# Fitting a nanobody to a minor tail protein

The nanobody covers a surface of the minor tail protein made of strands and adjoining loops, with small side chains, accessible backbone and a cluster of glutamates.

Target sequence: MNFFRGDAPYALTVAYTVPASNTAIVTNIVAANPGTTAGSVTVRLGGVPILPTVGVAAQGVLTLEINQVLAEGEEIEVQGSGSTCALHISGVEVV

Starting nanobody: QVQLQESGGGLVQPGGSLRLSCAASGFTFSRYRMYWVRQAPEKGLEWVSTILSYGNETYYKDSVKGRFTVSRDNAKNTLYLQMNSLKPEDAAQYYCAKNDGKHAHNFESGFEYLYRGQGTQVTVSS

The two are predicted to dock like this:
């Protein structure tokens, strides 16, 4: 399942909230910087910054393979700064 | 189904205070962050405040910081907004809001997709 795909927004953004009676498992995060200068990304899971304004070099890629469980009402929040980075956040939603 | 019912609005003079309440039902209130948003005549919907599910993190629009206090009582499924030192620019229809789980949102955009109640009118006369 795709939880978020797109450019990391300038403002800290709630990209996904776990629906009622569901669980989400975030399994993969990719941040890619196609630009010519450095960028940074923030990803918060359940209010906790697992990527706390982490730098991504020009033409660089950051990849996390994880198994982070999110309960009902917990959110995925995303933000970027500097050169615009692309974010892909994937996993499964368990009913 | 999500139900939100705002109350506590009214007419006050500048410098006055009001306390808004929002009764919530149809979802597990204690699991979700909650929002206050407002809409003045001929203006778009504006974010006012956010409170996280346990009530331990709160965020405010700069223009209300220090004057407004958001709080929640998870045992009573109720969201509150204490508004002090009210100004004419605070006059608006106030809504409590909950995300729909599907639409991205932040302090600039996307909150039109949130679930809202009927709202409660705050009027500041001078």
């Amino acid at each position: 399942m795709n939880f978020f795909r797109g450019d990391a927004p300038y403002a800290l953004t709630v990209a996904y909230t776990v629906p009622a009676s569901n669980t989400a498992i975030v399994t993969n995060i990719v941040a890619a910087n196609p630009g010519t200068t450095a960028g940074s990304v923030t990803v918060r899971l359940g209010g906790v910054p697992i990527l706390p304004t982490v730098g991504v070099a020009a033409q660089g890629v950051l990849t996390l393979e994880i198994n982070q469980v999110l309960a009902e009402g917990e959110e995925i929040e995303v933000q970027g700064s500097g050169s615009t980075c692309a974010l892909h956040i994937s996993g499964v939603e368990v009913v | 189904q999500v139900q939100l019912q705002e109350s506590g609005g009214g007419l006050v003079q500048p410098g006055g205070s009001l306390r808004l309440s929002c009764a919530a039902s149809g979802f597990t209130f204690s699991r979700y962050r909650m929002y206050w948003v407002r809409q003045a005549p001929e203006k778009g919907l504006e974010w006012v405040s956010t409170i996280l599910s346990y009530g331990n993190e709160t965020y405010y629009k700069d223009s209300v910081k220090g004057r407004f206090t958001v709080s929640r009582d998870n045992a009573k499924n109720t969201l509150y907004l204490q508004m002090n030192s009210l100004k004419p620019e605070d006059a608006a229809q106030y809504y409590c809001a909950k995300n729909d789980g599907k639409h991205a949102h932040n302090f600039e955009s996307g909150f039109e997709y949130l679930y809202r109640g009927q709202g409660t009118q705050v009027t500041v006369s001078s």

Numbering is sequential along each chain and follows no antibody scheme. Every structure and effect on binding described here comes from computation rather than experiment. Each variant mutates the baseline, meaning the best nanobody so far.

## Variant 1

Problem: Binder Tyr32, in CDR1, lies against target Thr17, Glu72 and Gly73, and hydrogen-bonds to Glu72 and the Ala20 backbone. What does Tyr32→Asn do?

Solution: Predicted affinity decreases, and no reliable binding pose emerges. In this setting, the shorter asparagine probably cannot replace the ring's contacts.

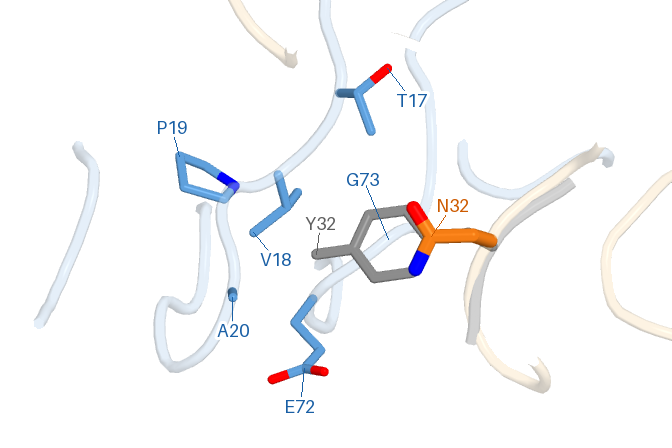
Tyr32→Asn near target Thr17, Ala20 and Glu72, with the old side chain gray, the new one orange and target residues blue. In every panel, a dashed line is a polar contact in that particular model; only those that persist from model to model count as bonds in the text.

## Variant 2

Problem: In the binder's CDR3, Gly101 grazes target Tyr16 and Thr17, while Asn106 contacts target Ala11 and hydrogen-bonds to Thr13. How does Gly101→Tyr/Asn106→Tyr fare?

Solution: It comes out behind in the prediction, with its placement uncertain. Large rings may crowd this surface, though neither mutation can be blamed individually.

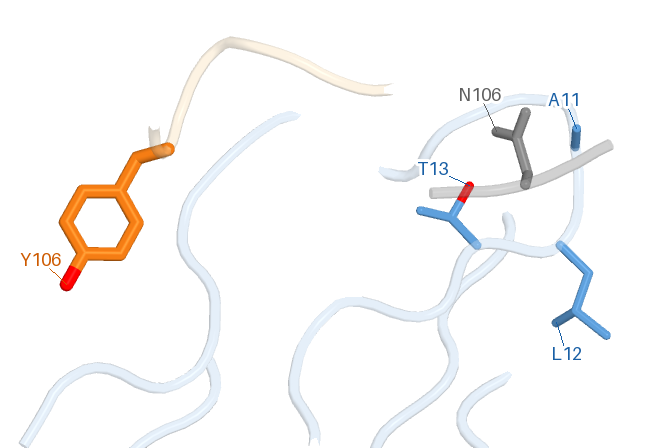
Asn106→Tyr, overlaid on the baseline pose, near target Ala11 and Thr13.

## Variant 3

Problem: Binder Ala104, in CDR3, only brushes target Thr13, Val14 and Ala15. What follows from Ala104→Pro?

Solution: Predicted affinity increases greatly, and this becomes the baseline. Pro104 rests on target Ala15. New hydrogen bonds link the backbones of binder Gly101 and target Thr17, binder Lys102 and the target Asn2 backbone, and the binder Thr28 backbone and target Glu72. Binder Glu57 loses its salt bridge to target Arg44. Proline restricts backbone rotation and may hold CDR3 in a shape matching the target strand.

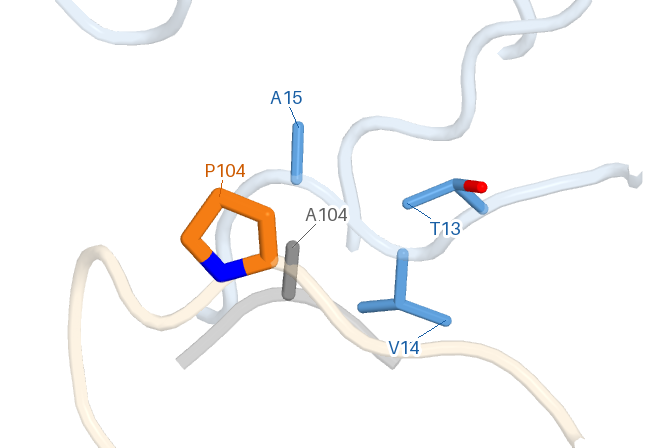
Ala104→Pro beside target Thr13, Val14 and Ala15.

## Variant 4

Problem: Binder Tyr32 touches target Thr17, Glu72 and Gly73 and bonds to the Val18 and Ala20 backbones. Binder Gly101 shares a backbone hydrogen bond with target Thr17. What about Tyr32→Asn/Gly101→Trp?

Solution: The variant is predicted to bind far more weakly and lacks a dependable pose. Tryptophan may obstruct the close backbone approach that glycine allows, but losing the tyrosine could also contribute.

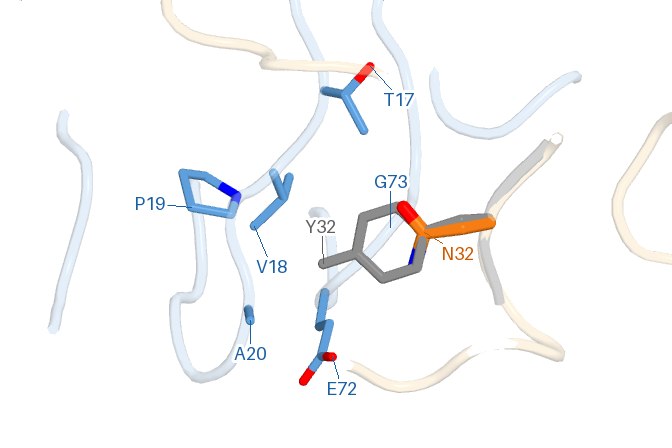
Tyr32→Asn, overlaid on the baseline pose, near target Val18, Ala20 and Glu72.

## Variant 5

Problem: Binder Phe27, in CDR1, skims target Ala20 and Glu72. Binder Lys102 lies against target Asn2 and Phe3, bonding to the Asn2 backbone. How does Phe27→Asn/Lys102→Asn compare?

Solution: It falls far behind in the prediction and cannot be placed confidently. Asparagine may lack lysine's reach, or removing the phenylalanine may unsettle CDR1.

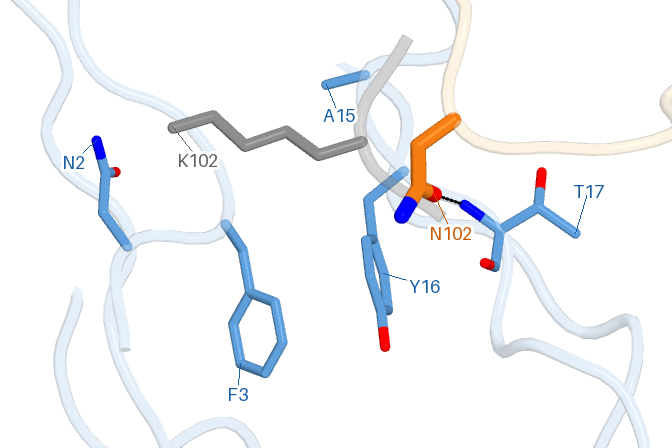
Lys102→Asn near target Asn2 and Phe3.

## Variant 6

Problem: Binder Leu52, in CDR2, makes no consistent target contact. What is the effect of Leu52→Lys?

Solution: Predicted affinity decreases. The lysine sits near target Arg44, suggesting repulsion between positive charges. Binder Pro104 gains contact with target Phe4, but binder Thr28, Asn99 and Lys102 each lose an interaction.

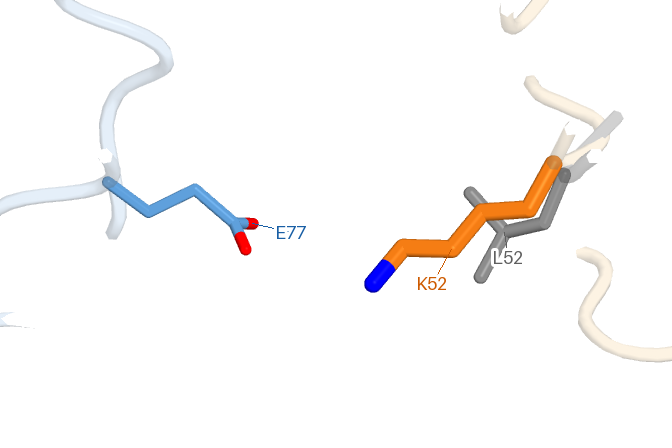
Leu52→Lys with target Glu77.

## Variant 7

Problem: Binder His105, in CDR3, leans on target Val14, and their backbones share a hydrogen bond. What does His105→Ile do?

Solution: Predicted affinity is about the same, so the baseline stays. The backbone bond, which needs no particular side chain, survives. Binder Arg33 now touches target Val14, perhaps offsetting lost packing there and lost interactions at binder Thr28, Asn99 and Lys102.

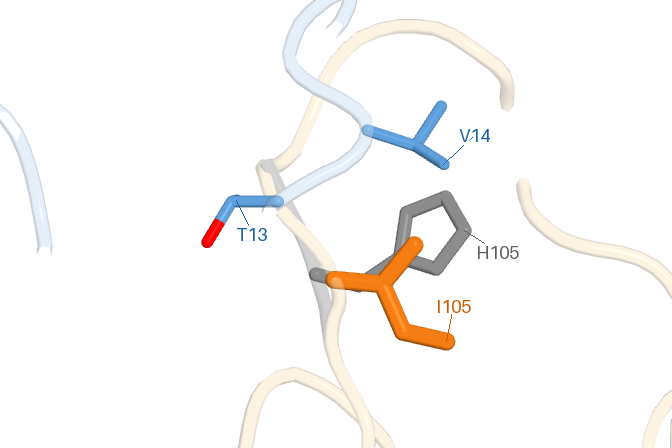
His105→Ile beside target Thr13 and Val14.

## Variant 8

Problem: Binder Arg33, in CDR1, forms salt bridges with target Glu75 and Glu77, while binder Asn106 engages target Ala11 and Thr13. How does Arg33→Ser/Asn106→Ala fare?

Solution: Much weaker binding is predicted, with no trustworthy pose. Serine has no charge and alanine's side chain cannot hydrogen-bond, so either loss could be responsible.

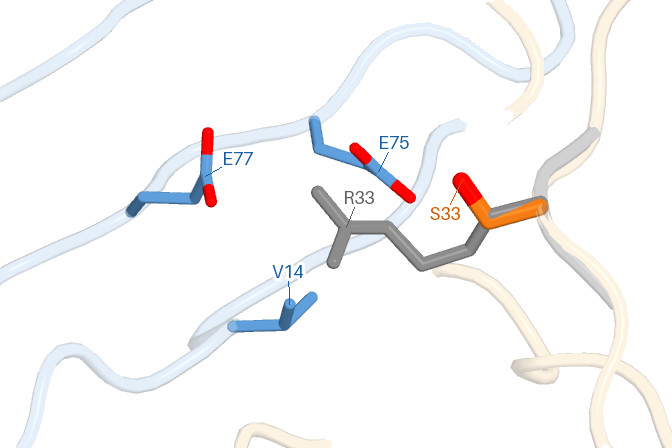
Arg33→Ser, overlaid on the baseline pose, near target Glu75 and Glu77.

## Variant 9

Problem: Binder Tyr32 contacts target Thr17, Glu72 and Gly73 and the Val18 and Ala20 backbones. Binder Asp100, in CDR3, touches target Pro19. What follows from Tyr32→Asn/Asp100→Glu?

Solution: The pair comes out ahead in the prediction, and both mutations join Pro104 in the baseline. Asn32 hardly reaches the target, while Glu100 keeps the Pro19 contact and hydrogen-bonds to the target Ala20 backbone. Glutamate's extra carbon may let it hold the loop that tyrosine releases, though this variant alone cannot assign credit.

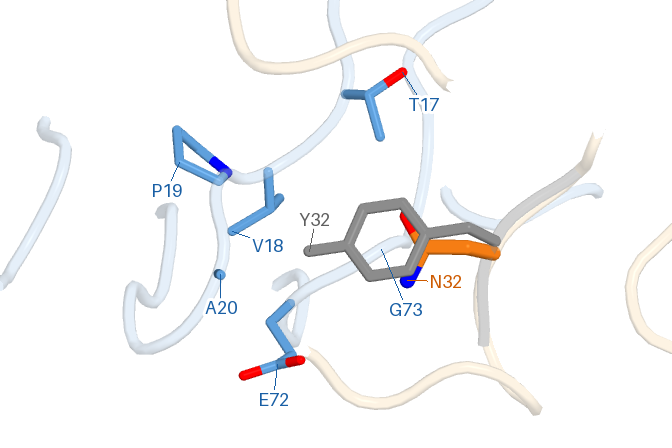
Tyr32→Asn near target Thr17, Pro19, Ala20 and Gly73.

## Variant 10

Problem: Binder Asn32 grazes target Thr17 and Gly73, and binder Arg33 pairs with target Glu75 and Glu77. What does Asn32→Trp/Arg33→Ser do?

Solution: Predicted affinity decreases sharply, leaving the pose unresolved. The missing salt bridges are a plausible cause, although tryptophan's share is unknown.

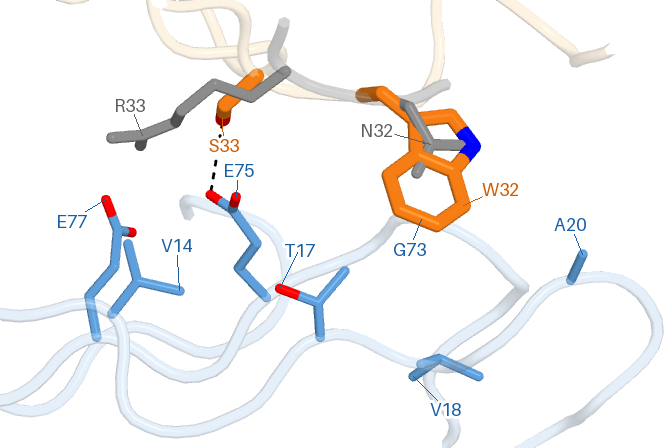
Asn32→Trp/Arg33→Ser near target Thr17, Glu75 and Glu77.

## Variant 11

Problem: Binder His105 still rests on target Val14 and bonds to its backbone. How does His105→Ile fare on the present baseline?

Solution: It comes out far behind in the prediction. The backbone bond persists, but packing against target Val14 goes, as does binder Pro104's contact with target Ala15. These changes do not fully explain the contrast with variant 7, which suggests that tolerance depends on the surrounding sequence.

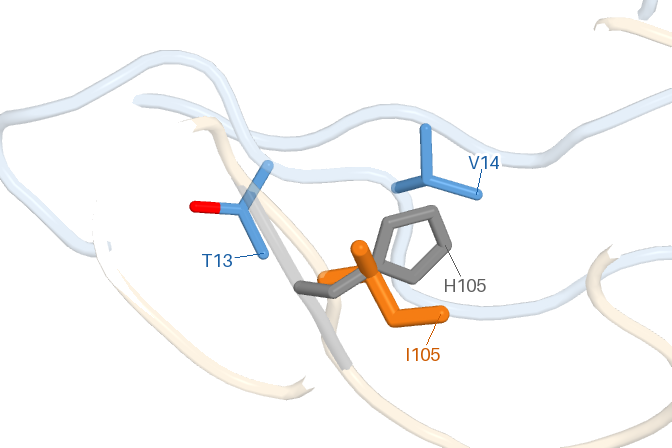
His105→Ile with target Thr13 and Val14.

## Variant 12

Problem: Binder Gly26, in CDR1, brushes target Ala20. Binder Asn99, in CDR3, sits against target Thr17 and hydrogen-bonds to it. What about Gly26→Ile/Asn99→Thr?

Solution: The variant is predicted to bind much more weakly, without a settled pose. Branched side chains might distort CDR1 or spoil the fit at target Thr17, and the two effects cannot be separated.

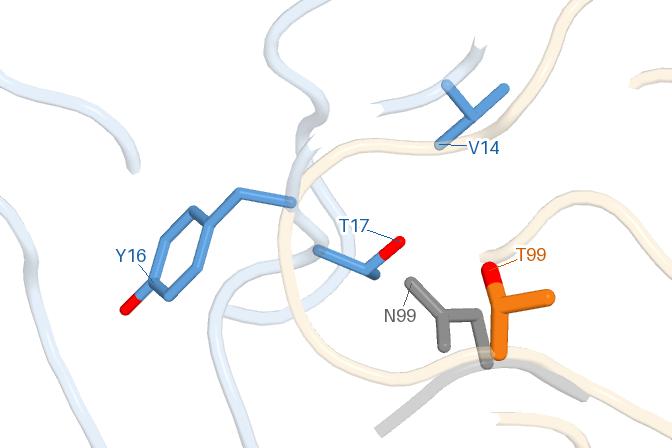
Asn99→Thr, overlaid on the baseline pose, near target Tyr16 and Thr17.

## Variant 13

Problem: Binder Arg33 lies against target Glu75 and forms salt bridges with it and Glu77. What does Arg33→Ser do alone?

Solution: Predicted affinity decreases steeply, and no convincing pose remains. A long, positive side chain appears necessary at this acidic patch, and its loss could suffice to explain variants 8 and 10.

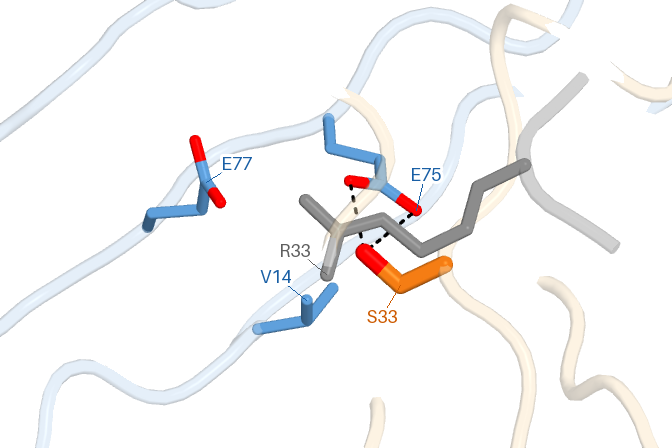
Arg33→Ser near target Val14, Glu75 and Glu77.

## Variant 14

Problem: Binder Asn99 meets target Thr17 through both packing and a hydrogen bond. How does Asn99→Ser compare?

Solution: It lands far behind in the prediction. Serine keeps a hydrogen bond to Thr17 but loses the packing, suggesting that this position needs asparagine's size and shape as well as its polarity.

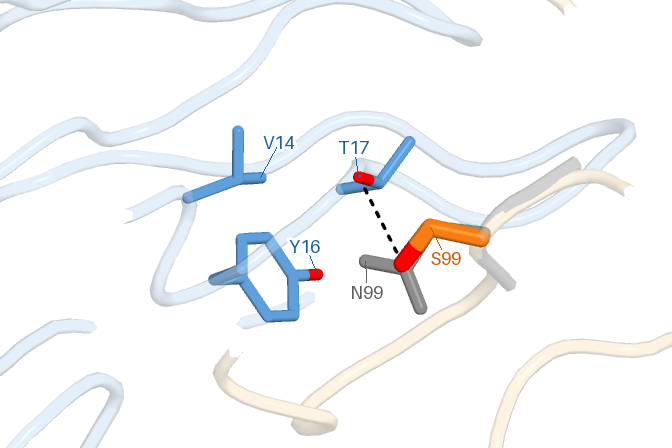
Asn99→Ser near target Val14, Tyr16 and Thr17.

## Variant 15

Problem: Binder Asn32 lightly touches target Thr17 and Gly73. What happens with Asn32→Tyr?

Solution: Predicted affinity is essentially unchanged, and Asn32 stays. Tyrosine again lies against target Thr17, Glu72 and Gly73, bonding to Glu72 and the Val18 and Ala20 backbones. These contacts seem dispensable in this baseline, which points to Asp100→Glu as the source of the gain in variant 9.

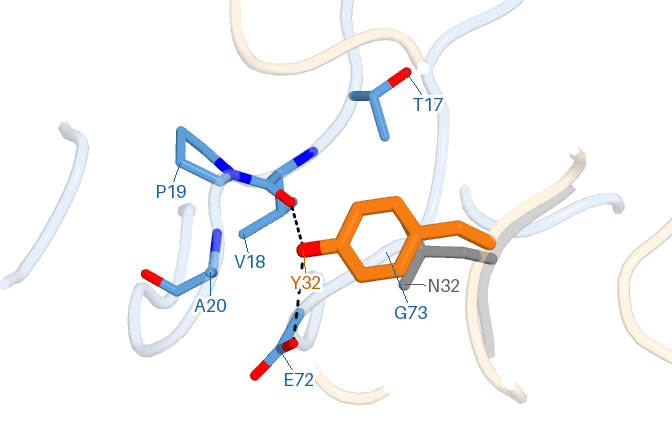
Asn32→Tyr near target Val18, Ala20 and Glu72.

## Variant 16

Problem: Binder Asn32 skims target Thr17 and Gly73. Binder Asn106 touches target Ala11 and Thr13, hydrogen-bonding to the latter. What does Asn32→Trp/Asn106→Asp do?

Solution: Far weaker binding is predicted. Trp32 spreads over target Thr17, Pro19, Ala20, Glu72 and Gly73 and bonds to Glu72. Asp106 keeps only target Ala11, and binder Pro104 loses target Ala15. The CDR3 losses may outweigh the new packing, though neither mutation is tested alone.

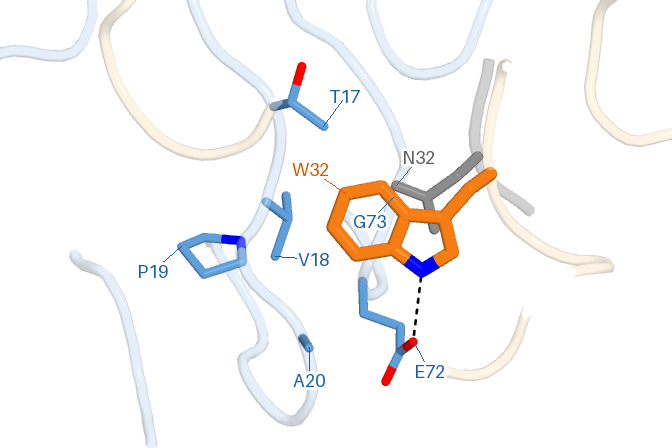
Asn32→Trp near target Thr17, Pro19 and Glu72.

## What this target wants

The best design is variant 9, carrying Tyr32→Asn/Asp100→Glu/Ala104→Pro. It is predicted to bind far more tightly than the start, with moderate confidence in the modelled interface.

Final sequence: QVQLQESGGGLVQPGGSLRLSCAASGFTFSRNRMYWVRQAPEKGLEWVSTILSYGNETYYKDSVKGRFTVSRDNAKNTLYLQMNSLKPEDAAQYYCAKNEGKHPHNFESGFEYLYRGQGTQVTVSS

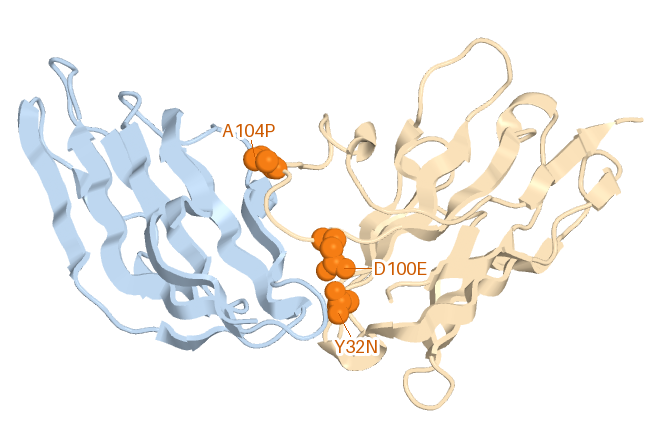
The final complex, with the target pale blue, the binder pale orange and side chains that differ from the start as orange spheres.

The predictions favor a CDR3 that follows the target from Ala11 to Ala20. In the binder, that means rigid proline at 104, glutamate's reach at 100 and asparagine at 99, with Gly101 and His105 making backbone hydrogen bonds. Binder Lys102 reaches target Asn2 and Phe3, and binder Asn106 bonds to target Thr13. Both seem worth keeping, though they are only mutated in pairs.

In CDR1, the predictions favor positive Arg33 opposite target Glu75 and Glu77, while binder Thr28 bonds to target Glu72. Binder position 32 accepts asparagine or tyrosine once Glu100 and Pro104 are present. The predictions disfavor serine at 33 or 99, lysine at 52 near target Arg44 and, in the final setting, isoleucine at 105. With less certainty, they also argue against bulky rings at 101.